The binder covers a mostly helical surface of the minor tail protein, where a patch of alanines and larger hydrophobic side chains is bordered by polar residues and arginines. It rests on this surface through its third helix, its second and third strands, and nearby loops. All structures and effects described here come from a model's prediction and assessment of the complex, and none is measured.

Target sequence: MPVTYTDAHRNAAAMAIAGLGNRVGLYVGSTRVGTVYADTTWGAAVKITESSVDKAQTTGSKVTISVPGGTLANGSIIDHYGIHNGTTLLRRIPLPQSVVVNDGSQGFDIDVTPVLKFRGE

Starting minibinder, 87 residues: SSFKLHNVFAALRTGGNPYSSEETDRIIDENLPEPFQEFAKYLVEENAEFRKEGVIINASYDKETLTLTVTFSSNGRSRTITFKYKQ

Predicted structure:
């Protein structure tokens, strides 16, 4: 199927915005979780359609973020990840499933497969 | 290149668009080739969110080369998209 020029624009824009940063960190609301980052590699943008709106989506490679013991209090809810340029937050994105910290004295790992959509979420 | 279109694009970078939403859309429709119109309108509509997140948009259209150039910039890093309308 031929890709229309509009699809090409959306895909190129998604890749340009994704290219501003690939560093992933975790959040409790708007508060950064520790100082740990992991770097994703953005894939090629693809067309998606959500509620009759055409969008471009790029998906980053899965990253594992290791949160050291003592970083978060018991009951903390990690509910977002962020895409950064260095330490500068570009966009905070809800996790598909929030993570509740049952025992913050223990370290744990969280896998994130980041997604960026052009024309919002 | 239209003076009004230049003003619309300048406002992406600096803020202070002097035109209403409806007039902005009309300026875009009248001064850009059809394939570029939806993208330009998106940039205008989303500019406030980009600026809030520290992303600055710079756009220009060269009527002689039929080329739309859009740069996204943040904290010393930038990415540029260049599109040429086929004749």
């Amino acid at each position: 199927m031929p890709v229309t020029y509009t699809d090409a624009h959306r895909n190129a824009a998604a890749m340009a915005i994704a290219g501003l940063g690939n560093r992933v960190g975790l959040y409790v609301g708007s508060t950064r979780v520790g100082t740990v980052y992991a770097d994703t590699t953005w894939g090629a943008a693809v067309k998606i359609t959500e509620s009759s709106v055409d969008k471009a989506q790029t998906t980053g490679s899965k990253v594992t973020i290791s949160v050291p013991g003592g970083t978060l209090a018991n009951g903390s809810i990690i509910d977002h990840y962020g895409i950064h340029n260095g330490t500068t937050l570009l966009r905070r994105i809800p996790l598909p499933q929030s993570v509740v910290v049952n025992d913050g004295s223990q370290g744990f790992d969280i896998d994130v497969t980041p997604v960026l959509k052009f024309r919002g979420e | 290149s239209s003076f009004k279109l230049h003003n619309v694009f300048a406002a992406l970078r600096t803020g202070g668009n002097p035109y209403s939403s409806e007039e902005t859309d009309r300026i875009i429709d009248e001064n850009l080739p059809e394939p570029f119109q939806e993208f330009a309108k998106y940039l205008v509509e989303e500019n406030a969110e980009f600026r809030k997140e520290g992303v600055i948009i710079n756009a220009s259209y060269d009527k002689e080369t039929l080329t739309l150039t859009v740069t996204f910039s943040s904290n010393g890093r930038s990415r540029t998209i260049t599109f040429k309308y086929k004749q």

## Round 1: F39N

The starting design is the first running best. F39N replaces binder Phe39, which sits in helix 3 against target Ala13 and Phe118. The variant is predicted to engage the target less strongly than the running best does. The model cannot place it reliably, plausibly because a small polar amide is a poor substitute for a ring on this hydrophobic patch.

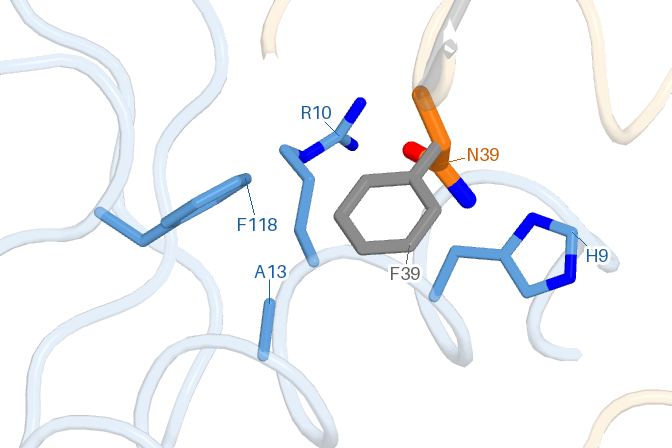
F39N overlaid on the earlier pose, with the old side chain gray, the new one orange, and target His9, Arg10, Ala13 and Phe118 blue. The close-ups each come from a single predicted structure, whose polar contacts are dashed; some don't hold up in repeat predictions, and the text doesn't count them.

## Round 2: E53S

Binder Glu53, in helix 3, only grazes target Leu90 and Arg91. What E53S produces is weaker predicted binding. No dependable pose emerges, but the loss of a negative charge near Arg91 may matter even without close contact.

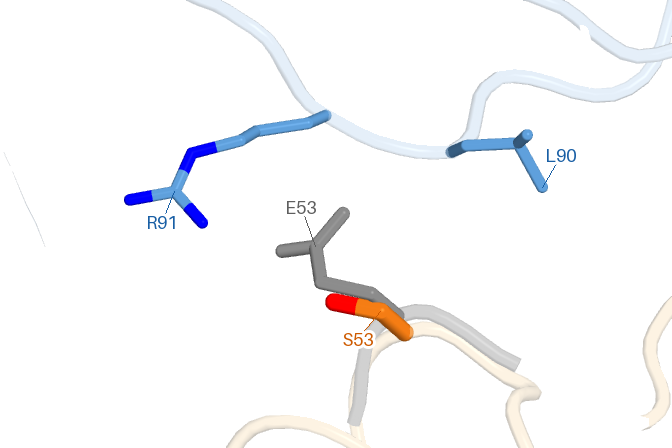
E53S overlaid on the earlier pose, beside target Leu90 and Arg91.

## Round 3: F72M+N75L

Binder Phe72 in strand 2 lies against target Ala16 and Ile17, while binder Asn75, in the following loop, touches and hydrogen-bonds to target Thr88. Bottom line on F72M+N75L: poorer predicted binding. The variant's placement is uncertain, and the cost could come from losing the ring, the amide or both.

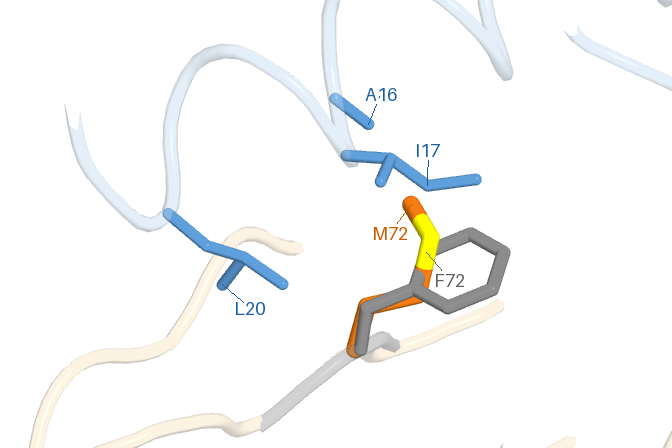
F72M superimposed on the earlier pose, with target Ala16, Ile17 and Leu20.

## Round 4: N75G

N75G removes the binder side chain that meets target Thr88. In the model, this variant engages the target less strongly than the running best does. It has no clear docking position. Glycine offers Thr88 no side chain and may also loosen the loop.

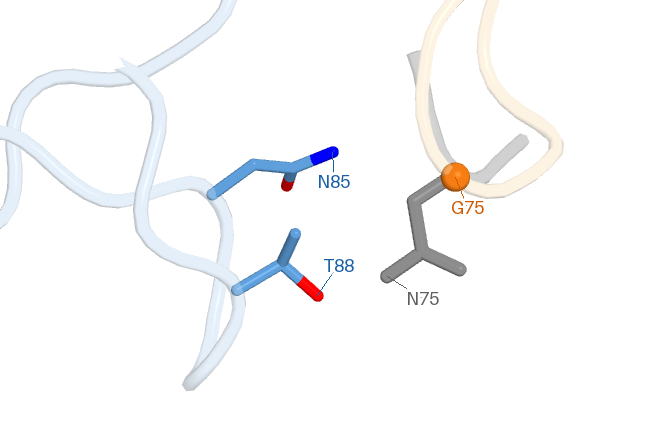
N75G overlaid on the earlier pose, near target Asn85 and Thr88.

## Round 5: F72V

F72V puts a short, branched side chain where binder Phe72 covers target Ala16 and Ile17. What it produces is weaker computed binding. The new contacts are unresolved, but valine, though hydrophobic and well suited to strands, probably lacks the ring's reach.

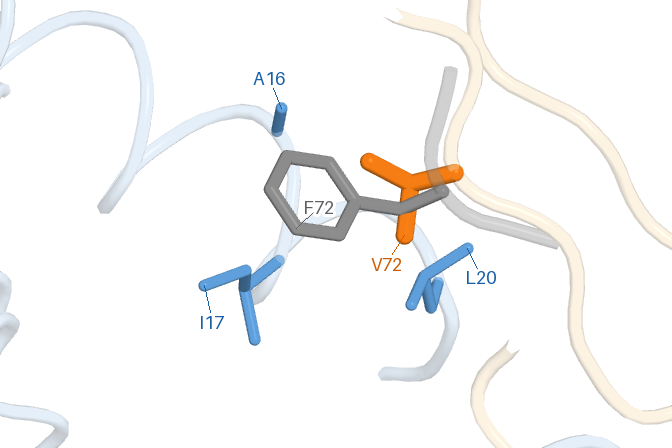
F72V set on the earlier pose, facing target Ala16, Ile17 and Leu20.

## Round 6: R79S

Binder Arg79 in strand 3 lies along target Ala16 and Gly19 and hydrogen-bonds to the Gly19 backbone. Bottom line on R79S: poorer modelled binding. The pose is unreliable, and serine is likely too short to reach the end of the target helix as arginine does.

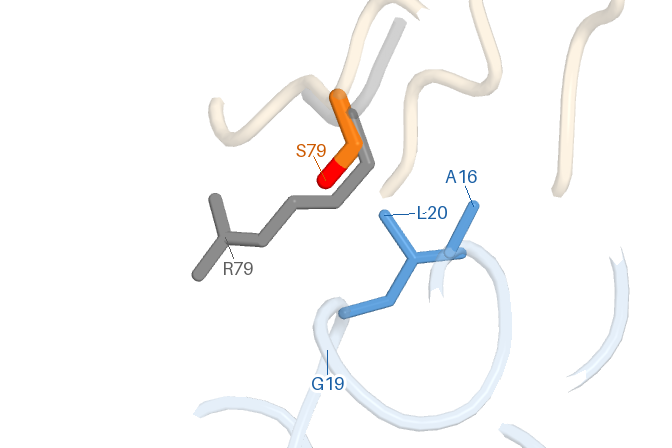
R79S overlaid on the earlier pose, with target Ala16, Gly19 and Leu20.

## Round 7: A48K+E53D

Both mutations fall in binder helix 3, where Ala48 has no consistent target contact and Glu53 brushes target Leu90 and Arg91. The A48K+E53D variant is predicted to engage the target less strongly than the running best, which remains the starting design. No trustworthy pose results. The shorter acid may fall short of Arg91, or the lysine may be unwelcome near the target's arginines, but the two effects cannot be separated.

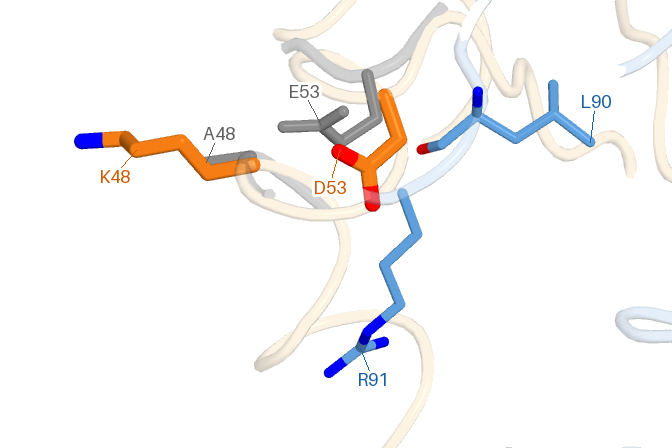
A48K+E53D superimposed on the earlier pose, with target Leu90 and Arg91.

## Round 8: S74Q

Binder Ser74 in strand 2 makes only glancing contact with target Leu20, Asn85 and Leu90. What S74Q produces is much tighter predicted binding, and the variant becomes the running best.

Gln74 rests on target Leu90 and hydrogen-bonds to target Arg91, suggesting that the longer side chain spans a gap serine leaves open. Binder Asn75 gains contact with Leu90 but loses its hydrogen bond to target Thr88, and binder Val55 loses contact with target Leu20.

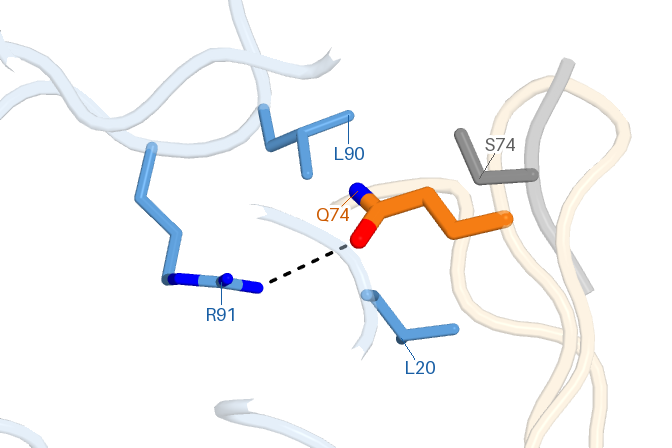
S74Q with target Leu20, Leu90 and Arg91.

## Round 9: F72M+N75W

Binder Phe72 now touches target Ala13, Ala16, Ile17 and Phe118, and binder Asn75 sits against target Thr88 and Leu90. Bottom line on F72M+N75W: much poorer predicted binding. The model finds no convincing arrangement. Methionine may cover the patch less well, tryptophan may crowd the loop, or both.

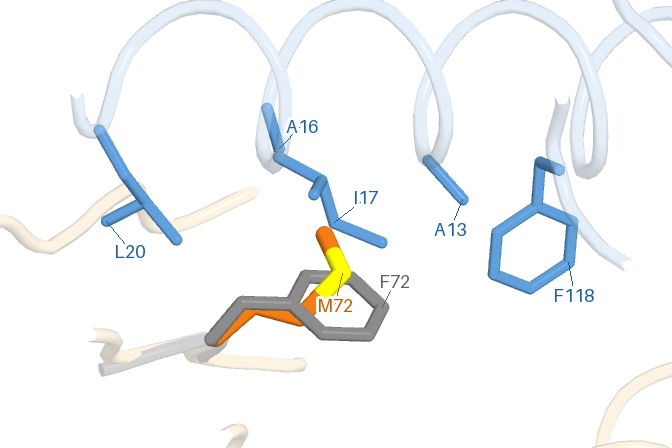
F72M overlaid on the earlier pose, among target Ala13, Ala16, Ile17, Leu20 and Phe118.

## Round 10: Y42E

Binder Tyr42 in helix 3 leans on target Phe118 and Arg119 and hydrogen-bonds to the Arg119 backbone. The Y42E variant is computed to engage the target far less strongly than the running best does. It cannot be placed with confidence. In this sequence background, glutamate apparently fails to make up for the tyrosine's contacts.

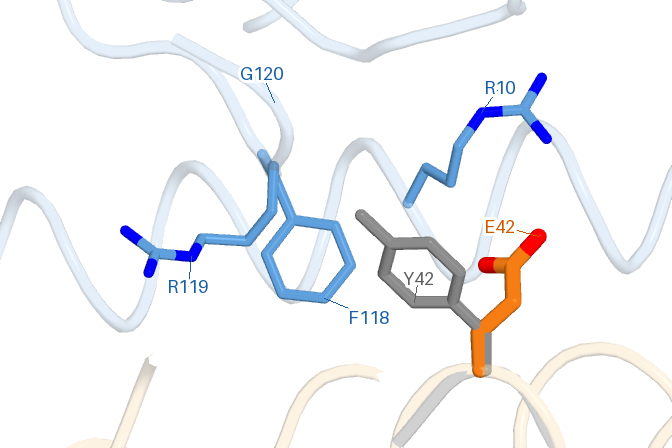
Y42E set on the earlier pose, with target Arg10, Phe118, Arg119 and Gly120.

## Round 11: E49D+F50Y

In binder helix 3, Glu49 skims target Arg119, and Phe50 lies against target Ile17 and Phe118. What E49D+F50Y produces is tighter modelled binding, so both mutations join S74Q in the running best.

Tyr50 keeps the ring's contacts, while Asp49 has no lasting partner on the target. Elsewhere, binder Tyr42 leaves Phe118 and gains target Thr6 and Arg10, and binder Glu53 settles against target Arg91. The gain may reflect a small shift in how the helix sits, and neither mutation can be credited alone.

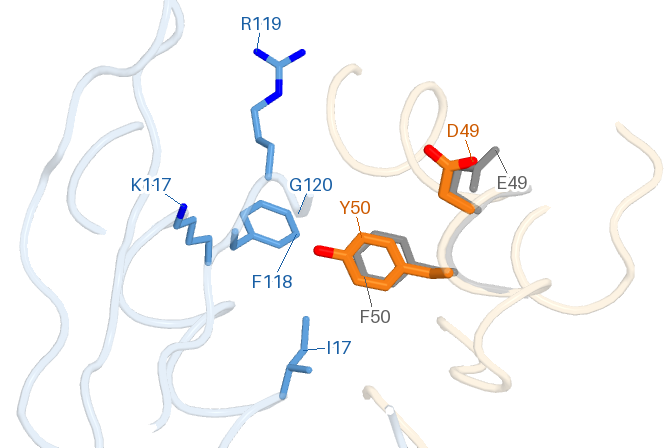
E49D+F50Y with target Ile17, Lys117, Phe118, Arg119 and Gly120.

## Round 12: N75H

Binder Asn75 still rests on target Thr88 and Leu90. Bottom line on N75H: predicted binding essentially unaffected, so the running best keeps asparagine. Histidine touches the same residues. Taken with the glycine result, this suggests that the loop benefits from a side chain here but does not specifically need an amide.

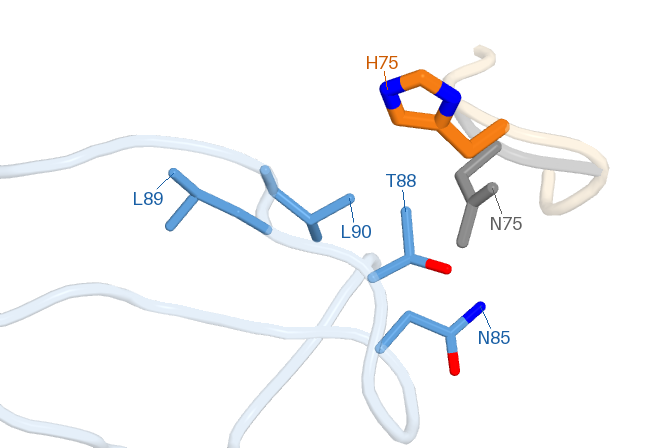
N75H with target Asn85, Thr88, Leu89 and Leu90.

## Round 13: F72M

F72M alone replaces the binder ring that covers target Ala13, Ala16 and Ile17. The variant is predicted to engage the target far less strongly than the running best does. Its pose is uncertain, but this time the loss belongs to position 72. Since valine also fares poorly, the broad, rigid shape of phenylalanine probably matters beyond its hydrophobicity.

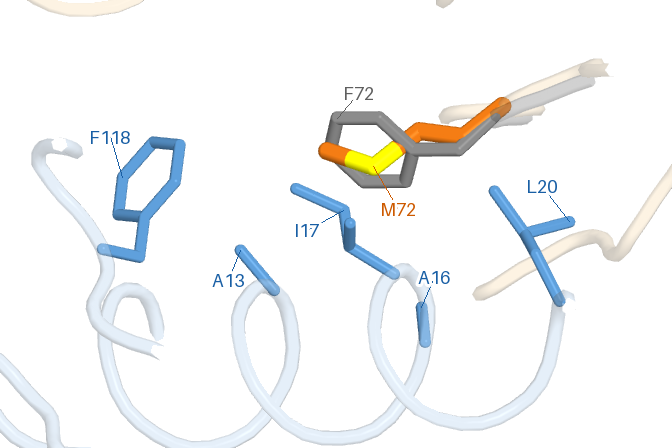
F72M superimposed on the earlier pose, with target Ala13, Ala16, Ile17, Leu20 and Phe118.

## Round 14: Y42E

Y42E returns, with binder Tyr42 now lying against target Thr6, Arg10 and Arg119. What it produces here is tighter predicted binding, and it is carried forward.

Glu42 forms salt bridges with both arginines and lies along Arg119. Binder Glu38 also pairs with Arg10, and binder Leu43 meets target Phe118. The only sequence difference from round 10 is E49D+F50Y. That pair plausibly moves position 42 away from Phe118 and into a positively charged site that suits an acid.

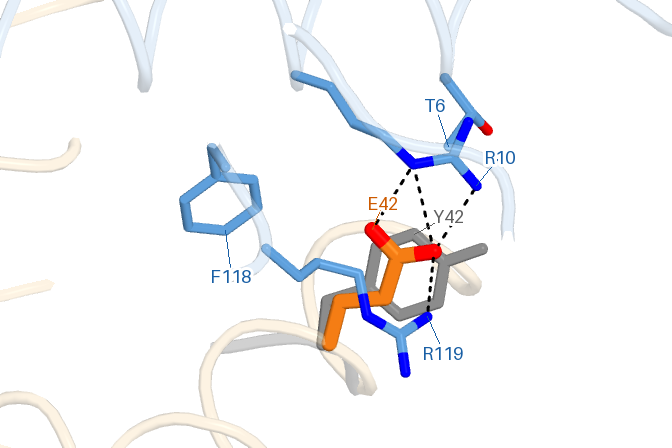
Y42E with target Thr6, Arg10, Phe118 and Arg119.

## Round 15: F39L+F83Y

Binder Phe39 contacts target His9, Ala13 and Phe118, and binder Phe83 in strand 3 contacts target His9 and Ala12. Bottom line on F39L+F83Y: much poorer computed binding. There is no reliable pose to inspect. Leucine may leave a gap, or the tyrosine hydroxyl may fit badly near His9, and either could account for the loss.

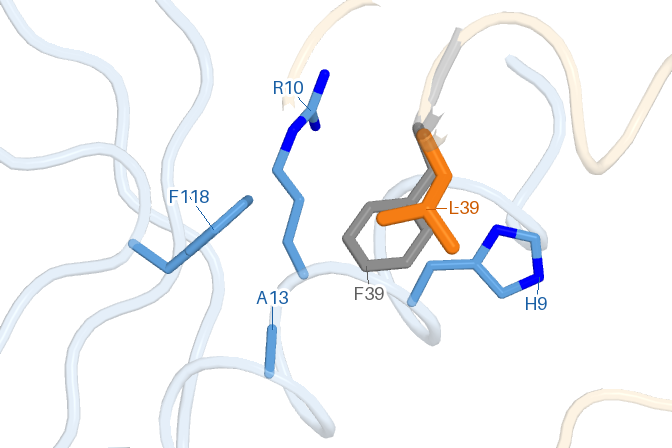
F39L overlaid on the earlier pose, with target His9, Arg10, Ala13 and Phe118.

## Round 16: P35N

Binder Pro35, early in helix 3, sits against target Tyr5. The P35N variant is expected to engage the target far less strongly than the running best does. Its placement is unresolved. Proline probably offers a nonpolar face to the tyrosine ring and steadies the start of the helix, roles that asparagine would fill less well.

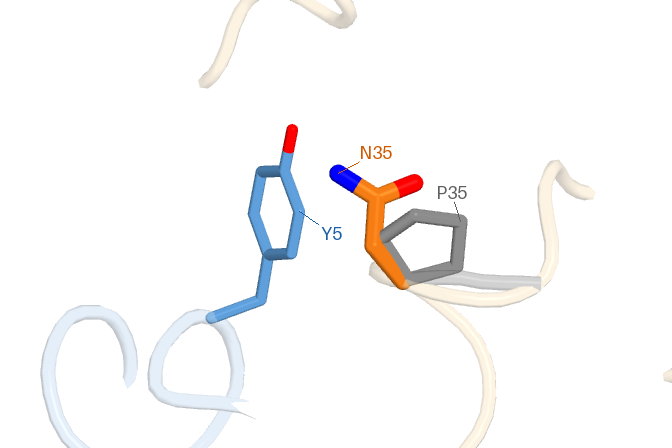
P35N set on the earlier pose, beside target Tyr5.

## The resulting design

The best design overall is that of round 14, carrying Y42E+E49D+F50Y+S74Q. It is predicted to bind far better than the start, and its interface is modelled with confidence.

Final sequence: SSFKLHNVFAALRTGGNPYSSEETDRIIDENLPEPFQEFAKELVEENADYRKEGVIINASYDKETLTLTVTFSQNGRSRTITFKYKQ

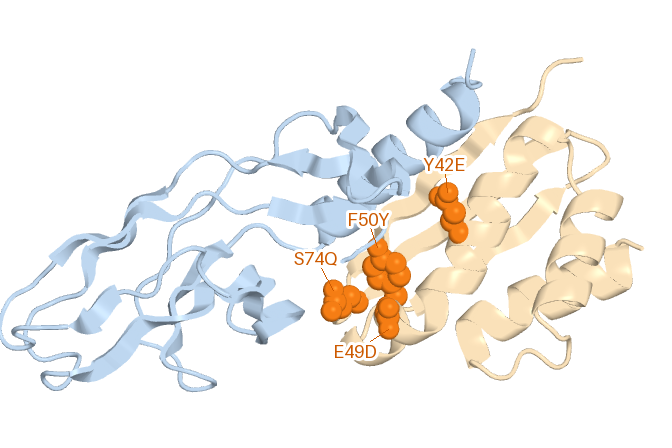
The whole final complex, with the target pale blue, the binder pale orange and the side chains of Y42E+E49D+F50Y+S74Q as orange spheres.

## What the predictions favor

At the center, the predictions favor aromatic rings over target Ala13, Ala16, Ile17 and Phe118, supplied by binder Phe39, Phe72 and Tyr50. Binder Phe36, Ile81 and Phe83 extend this cover toward target His9 and Ala12, though none is tested alone, and binder Pro35 suits target Tyr5.

Around the rim, they favor acids facing the target's arginines: binder Glu38 and Glu42 for Arg10, binder Glu42, Glu45 and Glu46 for Arg119, and binder Glu53 for Arg91. Long polar side chains also do well, with binder Gln74 reaching target Leu90 and Arg91 and binder Arg79 reaching the backbone of target Gly19. Binder position 75 accepts asparagine or histidine.

The predictions argue against removing the binder's rings at 39 or 72, replacing Pro35 with asparagine, or trimming positions 53, 75 and 79 to very small residues. Glutamate at 42 is favored only with E49D+F50Y present, so it should not be moved into another background without checking its surroundings.